Designing a minibinder against a Tol-Pal system-associated acyl-CoA thioesterase

An exposed β-strand poses an awkward chemical problem. Its backbone amides and carbonyls are already satisfied by water, so a binder must replace every hydrogen bond it displaces while accommodating a mixture of polar and greasy side chains. A 63-residue minibinder faced such a site on the Tol-Pal system-associated acyl-CoA thioesterase from Betaproteobacteria.

Target sequence: MARDAPAVVHRLPLRVYWEDTDAGGIVFYANYLKFFERARTEWLRALGVQQQAMRERTGAIFVVTHTSMRFRAPARLDDALQVTVAVRHTGRASLEVAQQAWRVQRPPAAWPPHADEPEPHGNAEPDRETLLVDGDVRIGCVDAASLRPCRIPADILELLP

Starting binder sequence: EPAFLPVVVPWQYGRDGTQRLEIYAERTLEAARRRARELLAEIPDADRVSIYLRGERVAVVYR

Folding the sequences together gives this model.
């Protein structure tokens, strides 16, 4: 599967809770909208951008104008996921991001392994994670009062890749 | 003044139909209907696109 994959700028770890699943025992597809939104929010926070403060200072907000998701494999209760953010394009009034949800086979690298229990055979490959959802999100900057397009505030634009 | 939202929902995992979610924001019903037809052409196993305004379905475009 050929893709132009931009560099990941943020990873949000999360665990699937019972509330995220439907009667079939898998994550209900609409919950990925929330997972992706949380990842974007935490990415901006890590850059020092708090969206309410942006609105209060400048009157500008970010709104989603297009979401596309391709579902490749299910996630189930207690799966550990990483939700990624990668920036395809930063415009003067818009952002295009690629976002993916991955199921990890092991806890994050900070998880201490049992020191006296070696891996049974072959180690965990860097690529053992499973791609669950592949998405693209187009985001516009608008004036909060009028909802008309406006430029991303310059001090924020300088922080974006 | 936003948004008519043409929407394709997936049939997830082990069901017939598309495995894609698509949501656009369009300014007019005519643009939303045009987008809906484009989506049906792009996604062969989608059988319809629902168009929402303020959370209510105001149109459906069938294959």
């Amino acid at each position: 599967m050929a893709r132009d994959a931009p560099a990941v700028v943020h990873r949000l770890p999360l665990r699937v809770y019972w509330e995220d699943t439907d009667a079939g025992g898998i994550v209900f597809y609409a919950n990925y909208l929330k997972f992706f939104e949380r990842a974007r929010t935490e990415w901006l926070r890590a850059l020092g951008v708090q969206q309410q403060a942006m609105r209060e200072r400048t009157g500008a907000i970010f709104v989603v104008t297009h979401t596309s998701m391709r579902f490749r494999a299910p996630a189930r209760l207690d799966d550990a996921l990483q939700v990624t953010v990668a920036v395809r394009h930063t415009g003067r009034a818009s952002l295009e991001v690629a976002q993916q949800a991955w199921r990890v086979q092991r806890p994050p690298a900070a998880w201490p392994p049992h020191a006296d229990e070696p891996e049974p055979h072959g180690n965990a490959e860097p690529d053992r994670e499973t791609l669950l959802v592949d998405g693209d999100v187009r985001i516009g900057c608008v004036d909060a009062a009028s909802l008309r397009p406006c430029r991303i505030p310059a001090d924020i634009l300088e922080l974006l890749p | 003044e936003p948004a008519f939202l043409p929407v394709v929902v997936p049939w997830q995992y082990g069901r017939d139909g598309t495995q894609r979610l698509e949501i656009y924001a369009e300014r007019t019903l005519e643009a939303a209907r045009r987008r809906a037809r484009e989506l049906l052409a792009e996604i062969p196993d989608a059988d319809r696109v629902s168009i929402y305004l303020r959370g209510e379905r105001v149109a459906v475009v069938y294959r």

All structures and binding outcomes here were computed, and none was measured. Each variant was built on and compared with the reference, the best design up to that point, and its mutations were kept only if it did better. Mutations always refer to the binder.

The first variant, p.Glu22Lys, reversed a charge on the binder's second strand, where Glu22 hydrogen-bonded to target His66 and Ser68 and rested against the serine. With lysine, the design ranked far below the reference in predicted binding. No reliable complex emerged, which suggested that a long, positive hydrogen-bond donor could not replace a carboxylate acceptor.

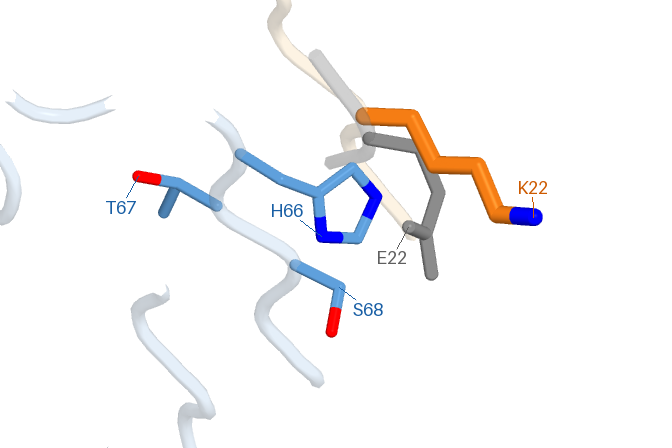
The p.Glu22Lys site beside target His66, Thr67 and Ser68, with the old side chain gray, the new one orange and target residues blue. Dashes in these pictures mark polar contacts in a single prediction; the description keeps to bonds found in a majority of the models.

The pair p.Glu22Asp and p.Tyr24Gln shortened that glutamate and replaced a nearby tyrosine that lay against target His66 and hydrogen-bonded to it. Computationally, this variant bound much less favorably than the reference. It could not be placed with confidence. Lost reach or lost aromatic surface could have been responsible, but the two were not separated.

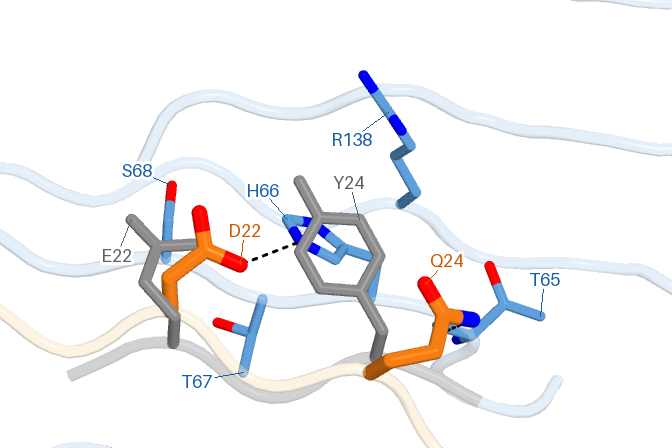
Mutations p.Glu22Asp and p.Tyr24Gln, with target Thr65, His66, Ser68 and Arg138.

Next, p.Gln12Tyr altered a first-strand residue that grazed target Phe28, and p.Arg20Thr a second-strand residue that leaned on target Arg70. Together they seemed to leave predicted affinity about intact, and neither was kept. Tyr12 found no lasting partner, and Thr20 only brushed target Met69, Arg70 and Phe71. Binder Val9 and Pro10 lost their packing, perhaps offset by new contacts from binder Phe4 to target Val63 and Leu147, and from binder Arg27 to that same leucine.

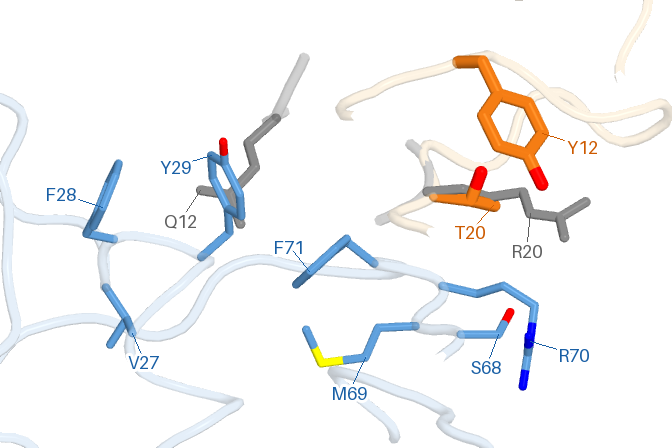
Mutations p.Gln12Tyr and p.Arg20Thr, with target Phe28, Tyr29, Met69, Arg70 and Phe71.

The mutation p.Gln19Leu changed a second-strand residue whose backbone paired with that of target Phe71. With it in place, the modelled target was engaged far worse than by the reference. Leu19 kept the backbone bond and settled against target Tyr29 and Phe71, but binder Val9 left Tyr29, and binder Tyr13 left target Ile26 and Pro74. In this background, the leucine may have disturbed more packing than it supplied.

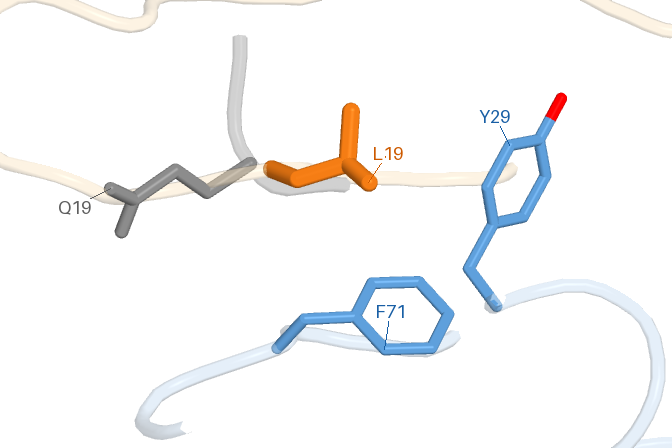
The p.Gln19Leu site with target Tyr29 and Phe71.

In p.Tyr13Arg, the residue replaced was a first-strand tyrosine that touched target Ile26, Phe71, Ala73 and Pro74 and hydrogen-bonded to the Ala73 backbone. The prediction classed the mutation as affinity-reducing. Arg13 made no consistent contact, although binder Gln19 gained packing on target Phe71. A flexible, charged side chain was probably a poor substitute for a ring on this nonpolar patch.

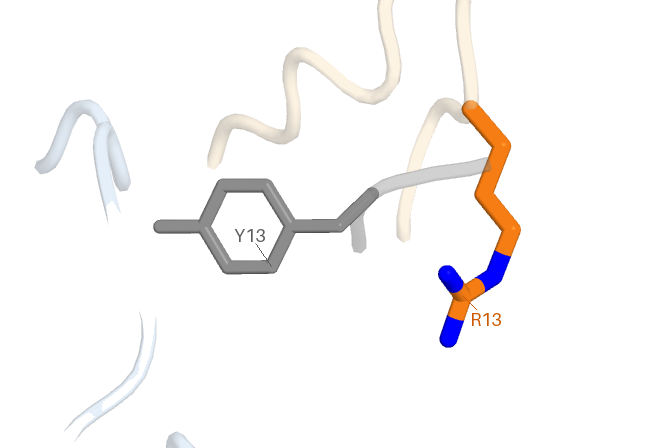
The p.Tyr13Arg site, with the old binder laid onto the new pose and no target residue near enough to draw.

The mutation p.Leu21Val trimmed a second-strand leucine that sat among target Tyr29, Leu33, Met69 and Phe71 and paired with the Met69 backbone. Afterwards, the binder was expected to bind much more loosely. Valine kept all of these contacts except Leu33, while binder Pro10 lost target Tyr29 and Phe71, and binder Tyr13 lost target Pro74. The shorter, β-branched side chain presumably filled this hydrophobic hollow less well.

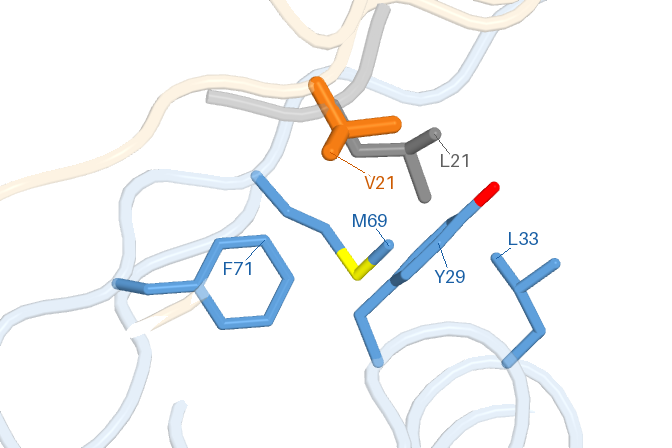
The p.Leu21Val site among target Tyr29, Leu33, Met69 and Phe71.

With p.Tyr24Leu, which removed the ring and hydroxyl that met target His66, the design ranked far below the reference as a predicted binder. No dependable binding mode was found. Leucine is hydrophobic but offers neither a flat face nor a side-chain hydrogen bond, so the histidine probably favored at least one of those features.

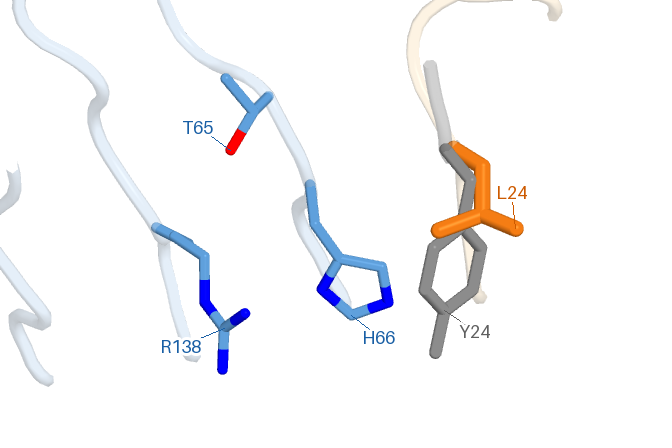
The p.Tyr24Leu site with target Thr65, His66 and Arg138.

The mutation p.Leu21Ala cut the leucine among target Tyr29, Leu33, Met69 and Phe71 back to a methyl group. In the calculation, this variant bound far less favorably than the reference, which was still the starting design. It had no convincing placement. Taken with the valine result, this suggested that the hollow needed enough nonpolar bulk to fill it.

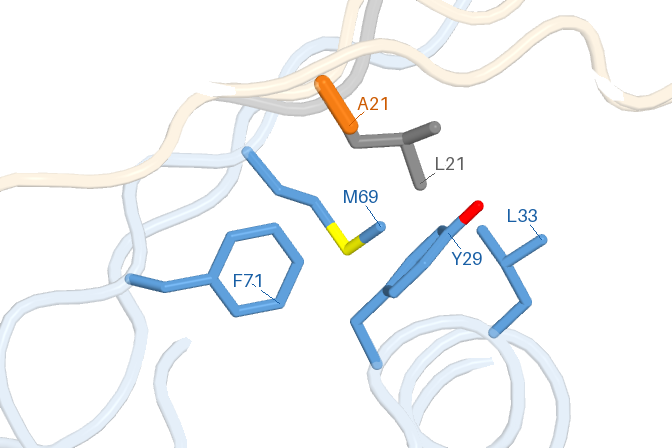
The p.Leu21Ala site among target Tyr29, Leu33, Met69 and Phe71.

On the first strand, p.Leu5Tyr replaced a residue with no regular target contact. It seemed to enhance predicted affinity, and the variant became the reference. Tyr5 had no stable partner either, but binder Pro2 now met target Ser146, and binder Phe4 met target Val63 and Leu147. Binder Val9, Pro10 and Tyr13 lost their respective contacts with target Tyr29, Phe71 and Ile26. The effect was apparently indirect, perhaps a change in how the binder was seated.

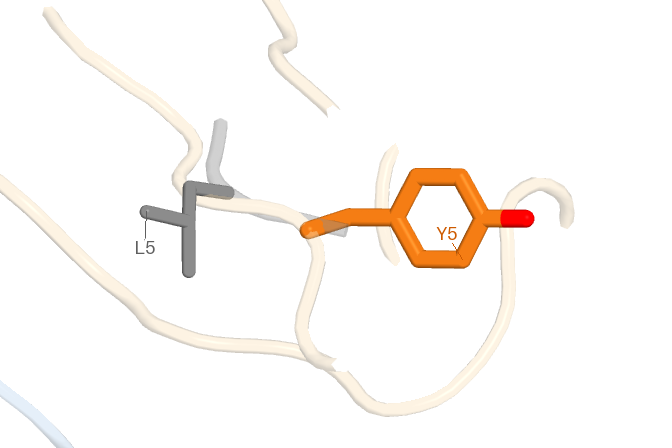
The p.Leu5Tyr site, with the old binder laid onto the new pose and no target residue within drawing range.

The pair p.Thr18Ser and p.Gln19Met changed neighbors beside target Phe71, which Thr18 skimmed and Gln19 now held through both packing and a backbone bond. With both in place, modelled engagement of the target was far worse than for the reference. Ser18 made no persistent contact, and Met19 touched target Tyr29 but gave up Phe71. The strand pairing may have frayed, though neither mutation could be blamed alone.

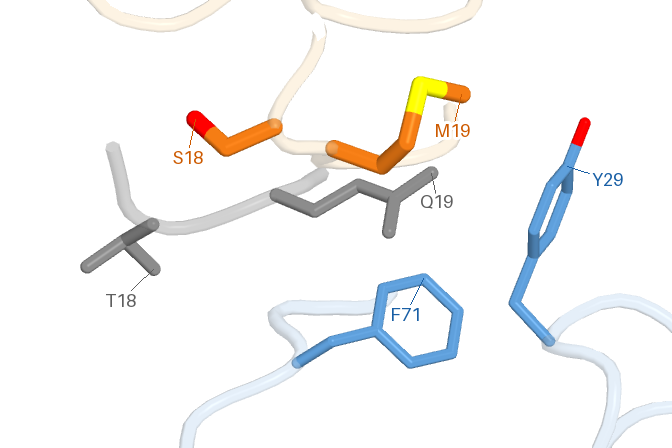
Mutations p.Thr18Ser and p.Gln19Met, with target Tyr29 and Phe71.

Another variant combined p.Pro6Asp, at a first-strand position without a regular partner, with p.Gln19Leu, at the glutamine against target Phe71. The pair was classed as affinity-enhancing in the prediction and was carried forward. Asp6 formed no lasting contact, while Leu19 kept the backbone bond and lay against target Tyr29 and Phe71. Binder Arg27 reached target Arg148, and binder Pro2 left target Ser146. The same leucine had fared badly earlier, so context evidently mattered. Some contacts it had displaced then were already gone after p.Leu5Tyr, which may have lowered its cost, but p.Pro6Asp could also have been responsible.

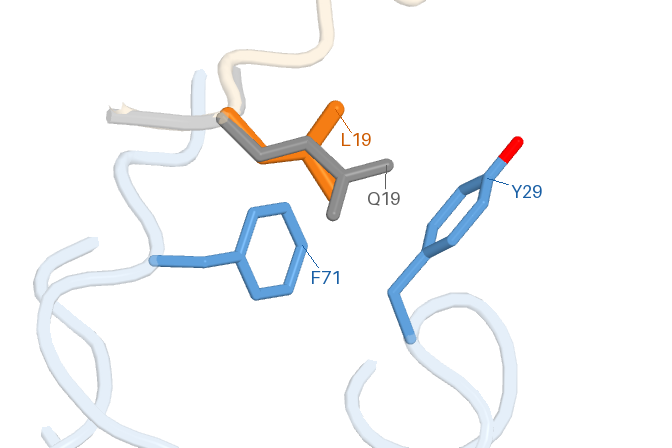
The p.Gln19Leu site beside the rings of target Tyr29 and Phe71.

After p.Glu22Leu, which made the partner of target His66 and Ser68 nonpolar, the binder was predicted to hold far more loosely than the new reference. No trustworthy pose was obtained. Leucine would likely have covered these polar groups without replacing their hydrogen bonds.

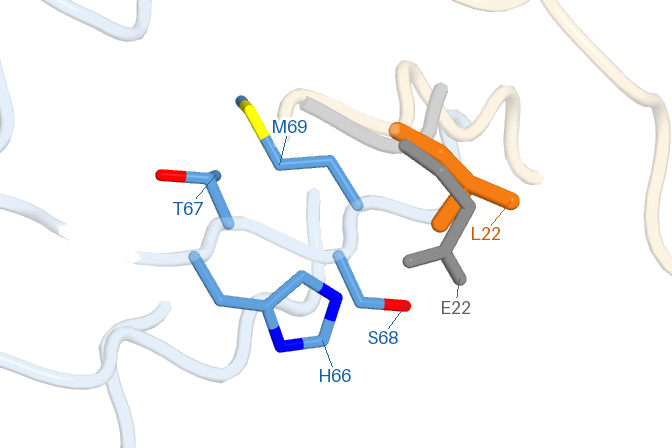
The p.Glu22Leu variant laid onto the earlier design's pose, with target His66, Thr67, Ser68 and Met69.

The mutation p.Tyr13Asp revisited the first-strand tyrosine, which by now had no stable hold on the target. With aspartate, the design ranked above the reference in predicted binding and replaced it. Asp13 also lacked a steady partner, and the contacts did not explain the gain. Unlike the earlier arginine, however, it had no interface packing to forfeit.

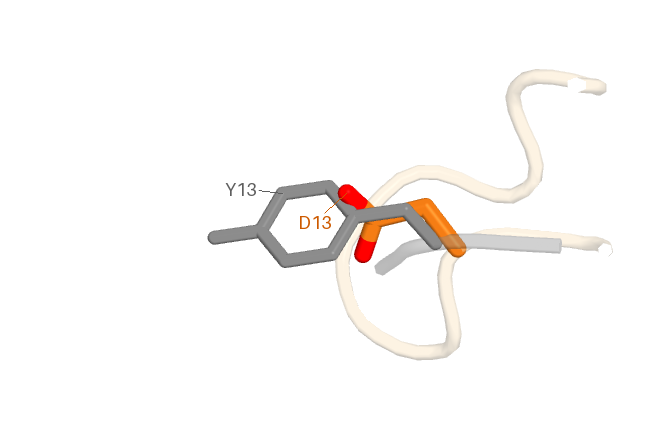
The p.Tyr13Asp site, with no target residue close enough to draw.

Next door, p.Gln12Glu added a charge at another position without consistent target contact. Computationally, the variant bound comparably to the reference, and it was not kept. Glu12 remained unengaged, and a new salt bridge between binder Glu1 and target Arg55 brought no evident benefit.

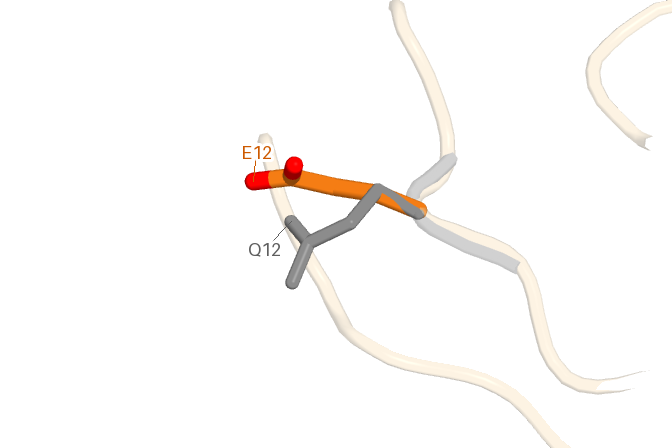
The p.Gln12Glu site, with no target residue near enough to show.

The pair p.Arg20Ile and p.Ala25Gly altered the arginine resting on target Arg70 and the second-strand alanine that touched target Thr65 and paired with its backbone. They seemed to diminish predicted affinity greatly. Ile20 still met Arg70, and Gly25 kept the backbone bond but lost the packing. Glycine may have loosened the strand's end, although its effect was not isolated from that of isoleucine.

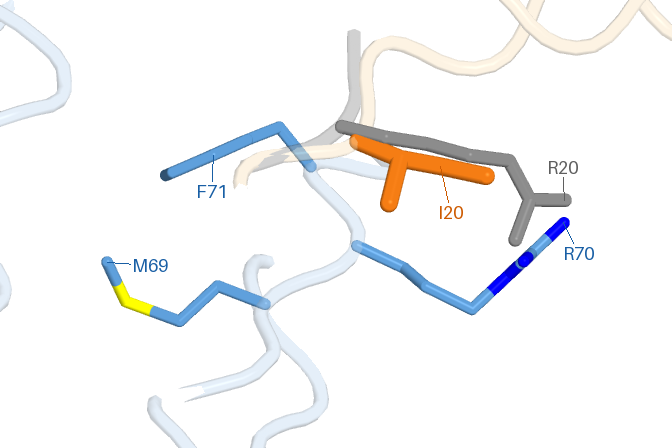
The p.Arg20Ile site with target Met69, Arg70 and Phe71.

The mutations p.Leu21Met and p.Glu22His changed the leucine then touching target Tyr29, Met69 and Phe71 and the glutamate bonded to target His66 and Ser68. With these in place, the target was predicted to be engaged far worse than by the reference. Met21 kept the leucine's contacts, while His22 bonded to His66 and touched Ser68 without bonding to it. That missing bond was a plausible cause, though methionine's flexibility could also have contributed.

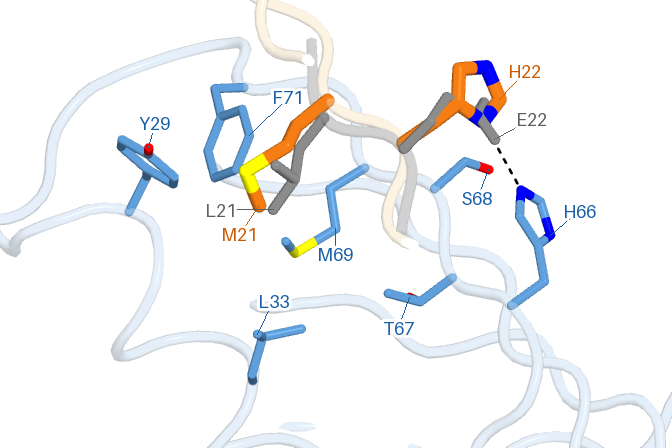
Mutations p.Leu21Met and p.Glu22His, with target Tyr29, His66, Ser68, Met69 and Phe71.

The best design overall carried p.Leu5Tyr, p.Pro6Asp, p.Tyr13Asp and p.Gln19Leu. It ranked far above the start in predicted binding, and its interface was modelled with confidence.

Final binder sequence: EPAFYDVVVPWQDGRDGTLRLEIYAERTLEAARRRARELLAEIPDADRVSIYLRGERVAVVYR

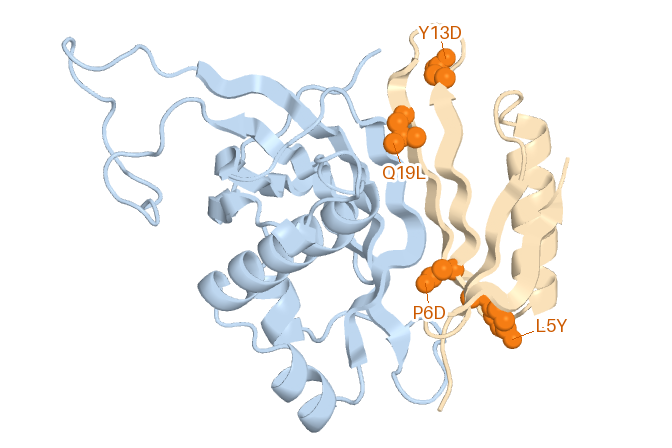
The whole final complex, with the target pale blue, the binder pale orange and side chains that differ from the start as orange spheres.

The predictions favored a binder whose second strand paired with the target's, through backbone bonds from binder positions 19, 21, 23 and 25 to target Phe71, Met69, Thr67 and Thr65. On the nonpolar face, they favored a full-sized leucine at binder position 21, with Ile23, never varied, against target Leu33 and Ala25 against target Thr65. Leucine at binder position 19 suited the target's aromatic rings only alongside first-strand changes. On the polar face, they favored binder Glu22 bridging target His66 and Ser68, and binder Tyr24 against the histidine. At the margins, binder Thr18 and Arg20 met target Arg70, while binder Pro2, Phe4 and Arg27 gathered around target Leu147.

The changes to avoid were smaller side chains at binder position 21, a positive or nonpolar residue at 22 and an aliphatic one at 24. Methionine at 19, aspartate or histidine at 22 and glycine at 25 were suspect, but were tried only in pairs. Every predicted gain left binder positions 20 to 25 untouched and included a first-strand mutation that made no steady contact of its own.